Student: The target is a cupin domain protein from Jiangella, perhaps just one domain of it. What is the site like?

Tutor: It spans several strands, neighbouring loops and a short, acidic helical stretch. The structures and binding outcomes we discuss are all computed, and none is measured.

Student: Here is the target: MRIQRRGEQAITAPQVHDGPGELTIDRYFPGVSRLPVSVHVWEFPPGAGEGPHTHDEDDSLAELYLVVRGSVRVTSGDETAELHEGDALYAAPGEEHGVLNHTDRPATLVLVWGPPAVTAPGSPTR

And the starting nanobody: QVQLVESGGGLVQAEGSLRLSCLVSGDSFGLVKMGWYRQAPGKQREFVARIFLFSNAKYADSVRGRFTISKDNSKKTLYLQMGSLQPEDTAVYYCRLLDVYTYWGQGTQVTVSS

Predicted structure:
């Protein structure tokens, strides 16, 4: 059994994808986990954000953002939505996305990201 | 900050082999998507190979079966083993690291003579 305590491996990340402010990012079991994804917890102070960006440089990453505290505004192309506790954003490979804490309260998001799952070639149905 | 330093390039004869290395300094090694890209004169930078965590290696079709990507977490080093090299493999080879940010190395020249 391996345990990581909250904040133990937190780093400070300014201007993530040219976004405003400074995020706190806690990376979970880096270099240890055998899961096919990376798991982070991102803390968004008021007004901080991750700028709109894509992972389309021959990239096949998908990202899930789950709001666990506070609220954020998310963008994807021309679309905008507000997410609250329990809401999530799924960013498919090649989709532009950005996240902003537009509120005056801290927000906490769980990020899970990695390559999209491979569809088995022998699947019997379509 | 994260810094990437490539090495192992040089001049090699066709059908020869080289091993490129990318030394990672900073806090991000071991989490992330790492890869190799190349740019021939007058061409756009193109994907060569990538590895995500321990098990998700992917290769460009032009190098599949000839190149092998690997990493050594204890040495904080990404490798590209290049075999059966051809003149078409001549390029500057770049190491890439994706974590919170995308990082690129300065590049190392590989020249394959016929």
């Amino acid at each position: 059994m391996r345990i990581q305590r909250r904040g133990e491996q937190a780093i400070t990340a300014p201007q993530v994808h040219d976004g405003p402010g400074e995020l706190t990012i806690d990376r979970y079991f880096p270099g240890v986990s055998r899961l096919p994804v990376s798991v982070h917890v991102w803390e968004f102070p008021p007004g901080a954000g991750e700028g709109p960006h894509t992972h389309d440089e021959d990239d096949s990453l998908a990202e899930l953002y789950l709001v666990v505290r506070g609220s954020v505004r998310v963008t994807s192309g021309d679309e905008t939505a507000e997410l609250h506790e329990g809401d999530a954003l799924y960013a498919a490979p090649g989709e532009e996305h950005g996240v902003l804490n537009h509120t005056d309260r801290p927000a906490t998001l769980v990020l899970v990201w990695g390559p999209p799952a491979v569809t088995a070639p022998g699947s019997p149905t379509r | 900050q994260v810094q990437l330093v490539e090495s192992g390039g040089g001049l090699v004869q066709a059908e020869g082999s080289l091993r490129l290395s990318c030394l990672v300094s900073g806090d991000s090694f071991g989490l992330v998507k790492m890869g190799w890209y190349r740019q021939a004169p007058g061409k756009q930078r193109e994907f060569v190979a990538r590895i995500f965590l321990f098990s998700n290696a992917k290769y460009a079709d032009s190098v599949r079966g000839r190149f092998t990507i690997s990493k050594d977490n204890s040495k904080k080093t990404l490798y590209l083993q290049m075999g059966s090299l051809q003149p078409e493999d001549t390029a500057v080879y770049y190491c890439r690291l994706l974590d919170v940010y995308t990082y690129w190395g300065q590049g190392t020249q590989v020249t394959v003579s016929s």

How are they numbered?

Tutor: Sequentially along each chain, with no antibody numbering scheme. The starting design is the current lead, and each mutant builds on whichever design leads at the time.

Student: What do the binder mutations p.Leu31Glu and p.Tyr101Met do?

Tutor: Predicted binding is about the same, so the lead stays. In CDR1, Glu31 gives up leucine's packing on target Arg27 but hydrogen-bonds with target Ser33 and Ser38. In CDR3, Met101 keeps target Val16 but loses Ala13 and the bond to Pro14's backbone. Gains and losses may cancel.

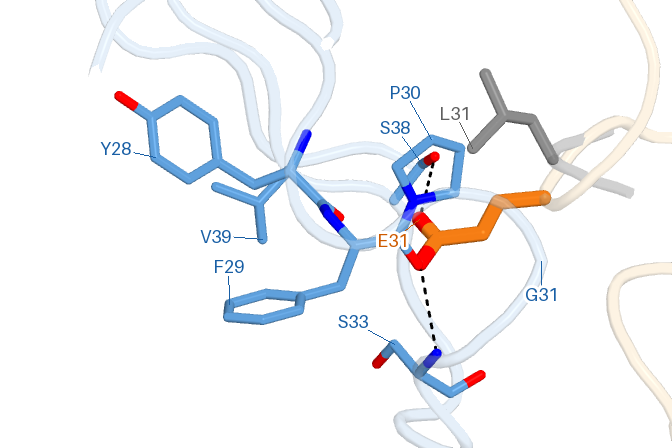
The p.Leu31Glu site near target Pro30, Ser33 and Ser38, with the old side chain gray, the new one orange and target residues blue. Throughout, dashed lines are the polar contacts of just the one model drawn; the text goes by what most predictions agree on, which may be fewer bonds.

Student: And p.Ser28Gly, p.Asp99Glu and p.Val100Gly?

Tutor: This mutant is expected to be a weaker binder, and its placement is uncertain. Binder Ser28 and Asp99 only graze the target, whereas Val100 rests on target Val16 and Ile25. Removing that hydrophobic side chain is a plausible cause, though not an isolated one.

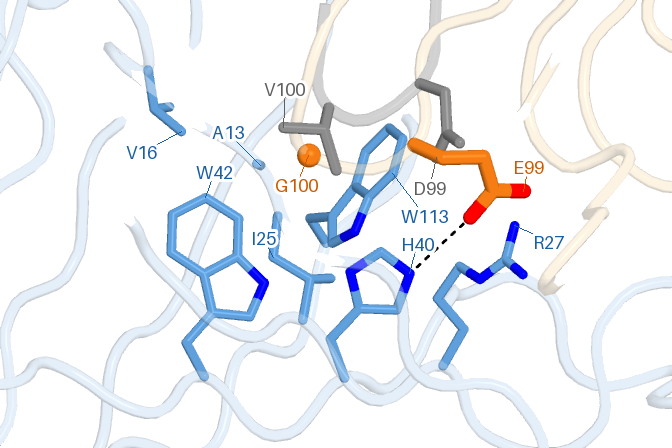
Mutations p.Val100Gly and p.Asp99Glu, with target Val16, Ile25, Arg27 and His40.

Student: What about p.Phe52Gly?

Tutor: A weaker binder is predicted, with no reliable docking. This CDR2 ring lies against target Val37, Trp113, Gly114 and Pro115, and glycine presumably leaves that largely nonpolar patch uncovered.

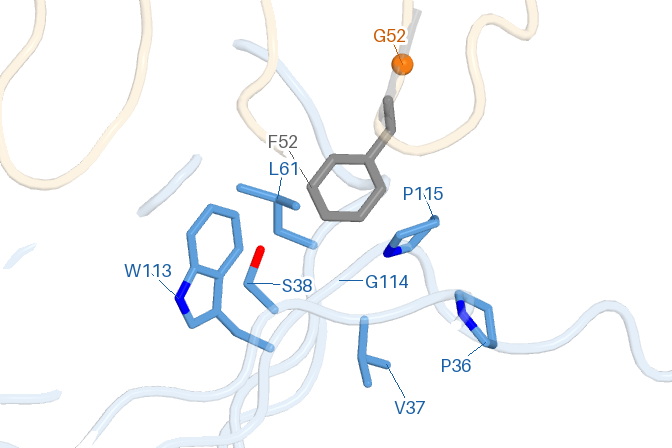
Mutation p.Phe52Gly beside target Val37, Trp113 and Pro115.

Student: How do p.Asn56Tyr and p.Asp99Leu fare?

Tutor: They are expected to weaken binding, and the complex is poorly defined. Binder Asn56 brushes target Pro115, while Asp99 sits near target Arg27, His40 and Trp113. Leucine cannot pair with arginine's charge, and tyrosine may be too bulky, but either explanation is tentative.

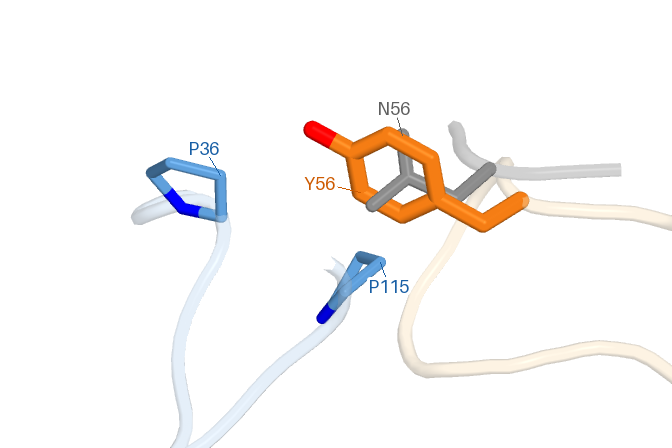
Mutation p.Asn56Tyr near target Pro36 and Pro115.

Student: Suppose we combine p.Leu53Tyr, p.Phe54Tyr and p.Val100Arg?

Tutor: The prediction is a weaker binder, without a trustworthy pose. In the lead, Leu53 meets target Pro36 and Val37, Phe54 meets target Arg34, and Val100 covers a hydrophobic spot. Added hydroxyls or charge could suit these places poorly. We still have the starting design.

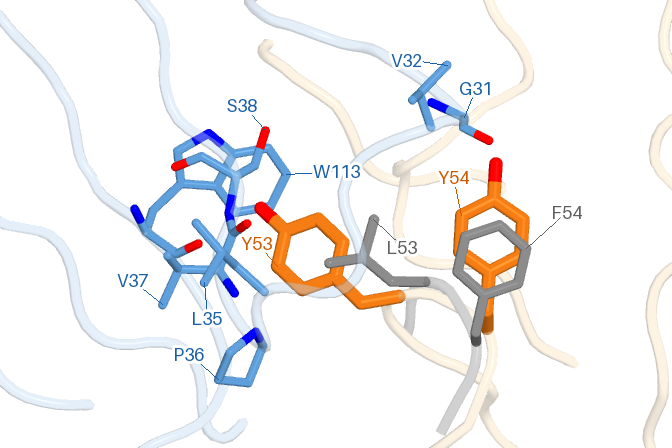
Mutations p.Leu53Tyr and p.Phe54Tyr laid onto the earlier pose, near target Pro36 and Val37.

Student: What does p.Leu31Ser do?

Tutor: It is expected to make a stronger binder and becomes the current lead. Leucine's packing on target Arg27 and Pro30 disappears, and serine has no steady partner. Elsewhere, binder Arg50 gains a salt bridge to target Asp59 as binder Arg96 loses one. Perhaps the smaller residue lets the loops settle differently; its own contacts don't explain the gain.

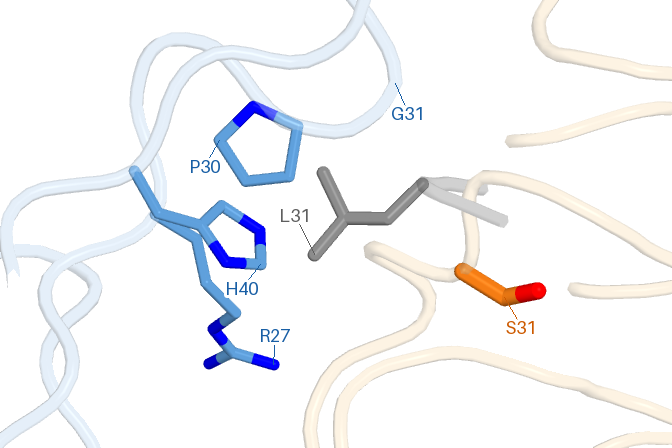
Mutation p.Leu31Ser beside target Arg27 and Pro30.

Student: Next, p.Lys33Ile with p.Asp99Glu?

Tutor: Expect a stronger binder, and both mutations carry forward. Ile33 trades lysine's salt bridge with target Asp59 for packing on Asp59 and Leu61, while binder Arg96 recovers its bridge to Asp59. Glu99 keeps the bridge to target Arg27 and packs on Arg27 and His40, plausibly through its longer reach. Neither can take the credit alone.

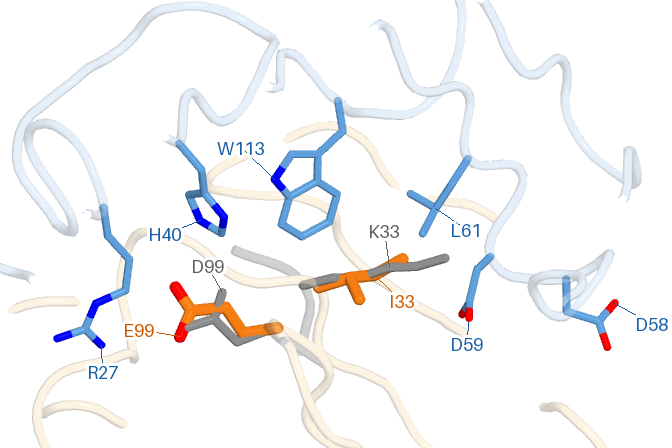
Mutations p.Lys33Ile and p.Asp99Glu, with target Asp59, Leu61, Arg27 and His40.

Student: How about p.Tyr101Trp?

Tutor: That is expected to be a weaker binder. Tryptophan packs on target Ala13, Pro14 and Val16, but tyrosine's hydrogen bond to Pro14's backbone goes, as does binder Glu99's packing on target His40. Broader coverage apparently doesn't compensate.

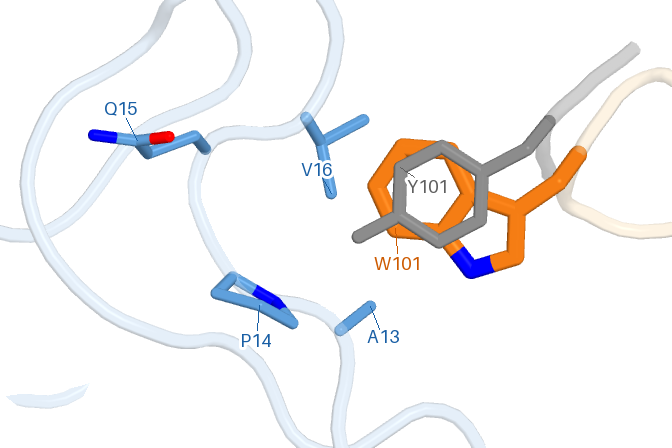
Mutation p.Tyr101Trp against target Ala13, Pro14 and Val16.

Student: And p.Leu98Gly with p.Tyr101Ala?

Tutor: A much weaker binder is expected. Binder Leu98 lightly touches target Asp59, Leu61 and Trp113, and Tyr101 holds target Ala13 and Pro14. Neither replacement keeps a steady contact, and binder Ile33 and Glu99 lose some packing too. Trimming both probably leaves CDR3 poorly supported.

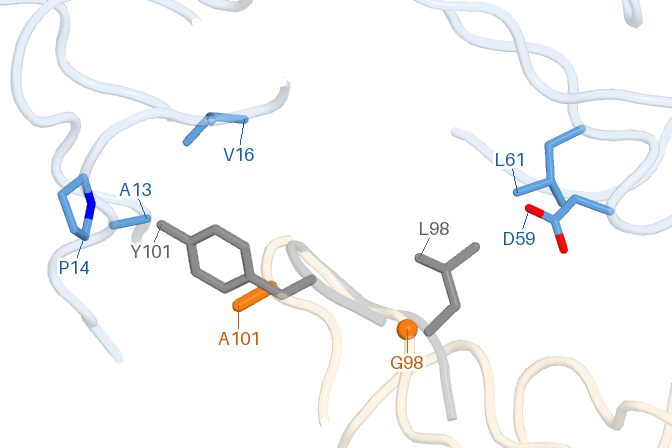
Mutations p.Tyr101Ala and p.Leu98Gly, with target Ala13, Pro14, Asp59 and Leu61.

Student: What happens with p.Ala57Ile and p.Leu98Tyr?

Tutor: The pair is predicted to give a stronger binder, which becomes the current lead. Where leucine only skims the surface, Tyr98 packs on target His55 and hydrogen-bonds to it. Binder Glu99 also gains a bond to target His40. Binder residue 57 has no steady contact either way, so tyrosine is the likelier contributor, though it isn't tested alone.

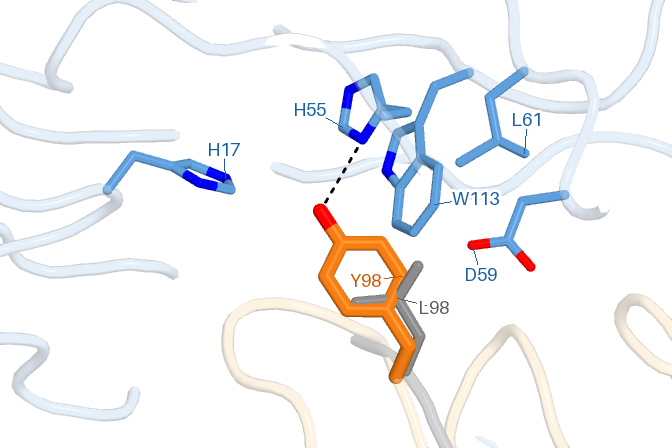
Mutation p.Leu98Tyr near target His17, His55 and Leu61.

Student: Now p.Gly30Asp, p.Phe54Thr and p.Val100Ala?

Tutor: This should be a far weaker binder, by the predictions. Binder Asp30 picks up target Pro30 and Gly31, but Thr54 loses the ring's contacts with target Gly31 and Arg34. Ala100 makes a backbone bond to target His17 while giving up Val16 and Ile25. The lost packing probably outweighs the additions.

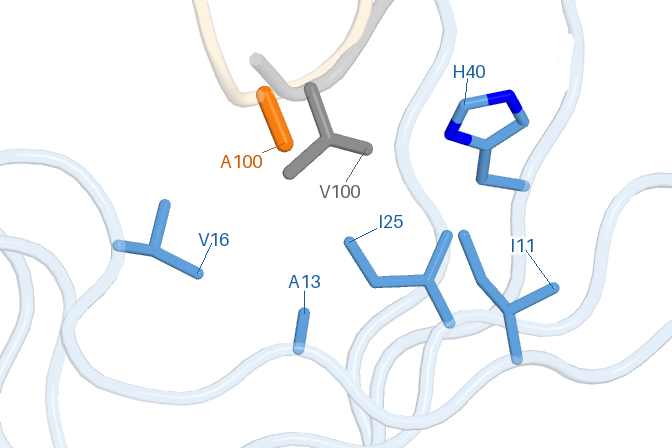
Mutation p.Val100Ala near target Val16 and Ile25.

Student: What of p.Phe52Leu, p.Arg96Tyr and p.Tyr101Lys?

Tutor: Again, a much weaker binder is expected. Leu52 keeps target Leu61 and Pro115 but no longer reaches Val37, Trp113 or Gly114. Tyr96 forfeits the salt bridge to target Asp59, and Lys101 lets go of target Ala13 and Pro14. Any of these could matter.

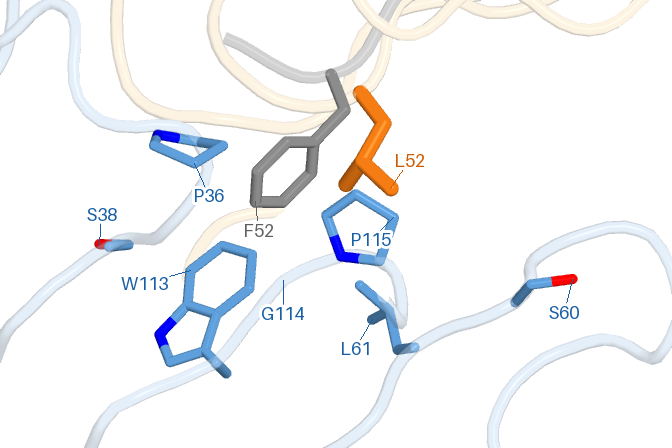
Mutation p.Phe52Leu among target Leu61, Trp113 and Pro115.

Student: And p.Phe54Glu by itself?

Tutor: It is predicted to be a weaker binder. Glutamate forms a salt bridge with target Arg34, replacing the ring's packing on Gly31 and Arg34, and binder Val32 loses target Ser38 and Trp113. Charge pairs compete with water, so this one may not repay the lost packing in this lead.

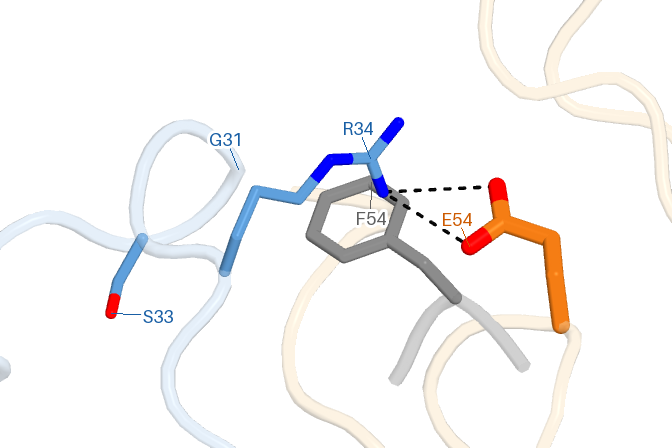
Mutation p.Phe54Glu beside target Gly31 and Arg34.

Student: How do p.Phe52Tyr, p.Asn56Lys and p.Lys58Arg turn out?

Tutor: The expectation is a far weaker binder. Tyr52 bonds to the backbone of target Asp59 but leaves Val37, Trp113 and Gly114, perhaps drawn away by its hydroxyl. Lys56 rests on target Pro115 as asparagine does. Binder Arg58 loses lysine's salt bridge to target Asp58.

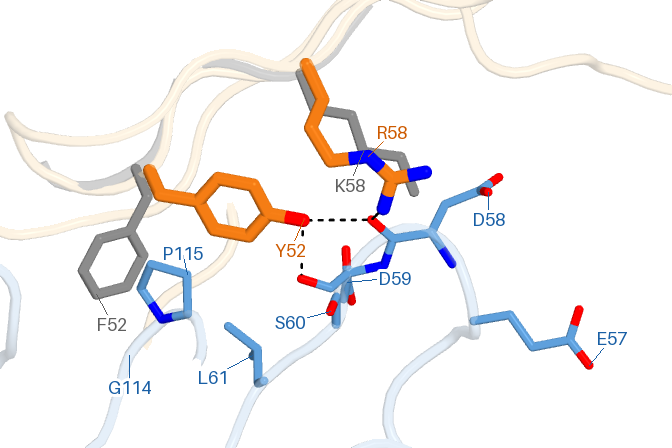
Mutations p.Phe52Tyr and p.Lys58Arg, with target Asp58, Asp59, Leu61 and Pro115.

Student: What about p.Ile33Lys, p.Tyr98Phe and p.Glu99Phe?

Tutor: Together they are expected to weaken binding greatly. Lys33 bonds to the backbone of target Asp58 and Asp59 but loses Leu61. Phe98 still packs on target His55, without the hydrogen bond. Phe99 adds target Ile11 but cannot hydrogen-bond to His40. These histidines seem to favor polar partners.

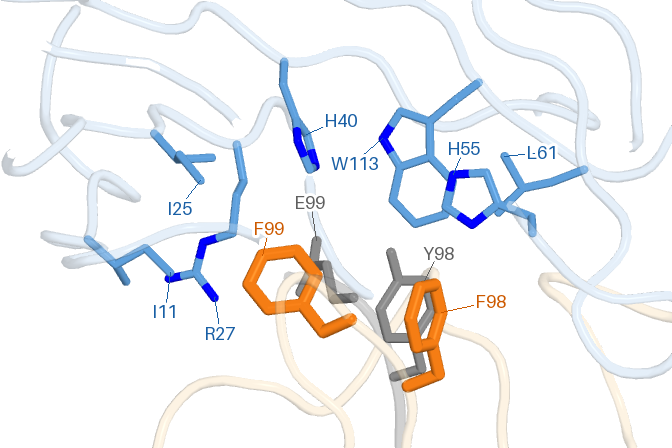
Mutations p.Glu99Phe and p.Tyr98Phe, with target Arg27, His40 and His55.

Student: And p.Lys58Arg alone?

Tutor: No real change in binding is expected, so the lead keeps lysine. Arginine replaces the salt bridge to target Asp58 with a bond to its backbone and packing on target Ser60. That suggests the earlier mutant containing it suffers mainly from the changes at binder positions 52 or 56.

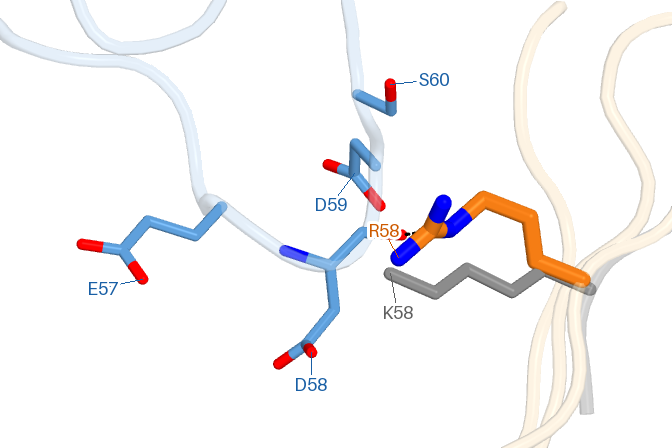
Mutation p.Lys58Arg near target Asp58 and Ser60.

Student: What do p.Asp27Gln, p.Phe29Ile and p.Leu53Gly give?

Tutor: An expected stronger binder, and all three enter the current lead. Binder residue 27 still only grazes target Arg27, residue 29 stays out of steady contact, and Gly53 gives up target Val37. Those contacts don't explain the gain. The loops may shift, since binder Ser28 gains a bond to target Pro30's backbone, and binder Ser31 a backbone bond to target Ser38.

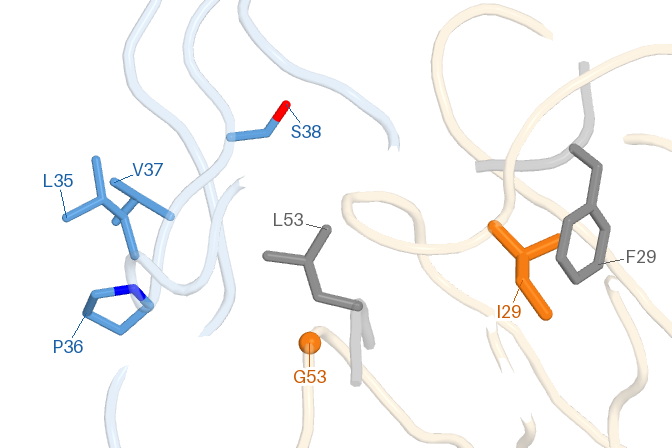
Mutations p.Leu53Gly and p.Phe29Ile, with target Pro36, Val37 and Ser38.

Student: And p.Phe54Glu with p.Glu99Asp?

Tutor: The predicted binding is essentially unchanged, so neither is kept. Here Glu54 retains packing on target Arg34 and adds a salt bridge, which may explain why it seems better tolerated than before. Asp99 packs less than glutamate but keeps the bridge to target Arg27 and the bond to His40.

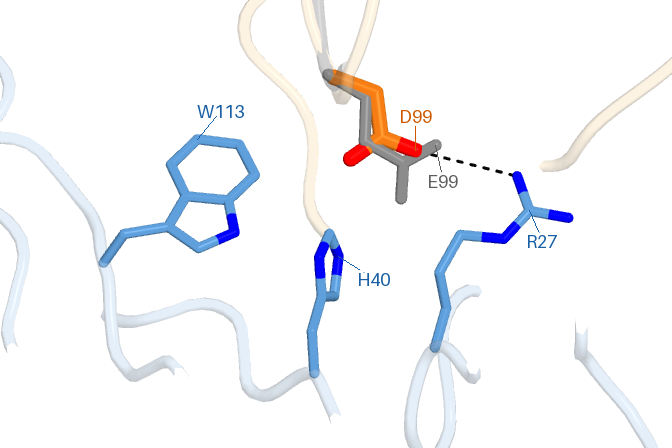
Mutation p.Glu99Asp with target Arg27, His40 and Trp113.

Student: Which design is best overall?

Tutor: The current lead, expected to be a far stronger binder than the start, with a confidently modelled interface. It carries p.Asp27Gln, p.Phe29Ile, p.Leu31Ser, p.Lys33Ile, p.Leu53Gly, p.Ala57Ile, p.Leu98Tyr and p.Asp99Glu.

Its sequence is: QVQLVESGGGLVQAEGSLRLSCLVSGQSIGSVIMGWYRQAPGKQREFVARIFGFSNIKYADSVRGRFTISKDNSKKTLYLQMGSLQPEDTAVYYCRLYEVYTYWGQGTQVTVSS

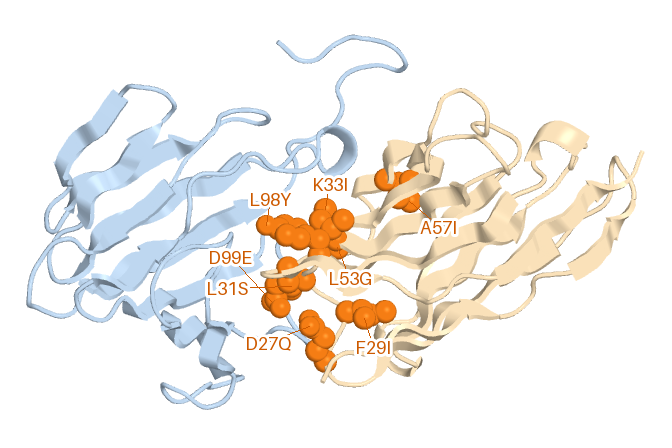
The final complex, with the target pale blue, the binder pale orange and side chains differing from the start as orange spheres.

Student: So what does this target want from a binder?

Tutor: The predictions favor hydrophobic packing surrounded by well-placed polar groups. In the binder, that means Phe52 on target Val37, Trp113 and Pro115, Ile33 on Leu61, Val100 on Val16 and Ile25, and Phe54 on Arg34. They favor Tyr98 bonding to target His17 and His55, Tyr101 bonding to Pro14's backbone, and an acid at 99 facing Arg27 and His40. Binder Arg50, Lys58 and Arg96 complement target Asp58 and Asp59, and small residues fit at binder positions 31 and 53.

Many of these preferences rest on combined mutations. With that caution, the predictions argue against replacing Phe52, shrinking residues 98, 100 or 101, putting tryptophan at 101 or a nonpolar residue at 99, and trading established packing for a salt bridge alone.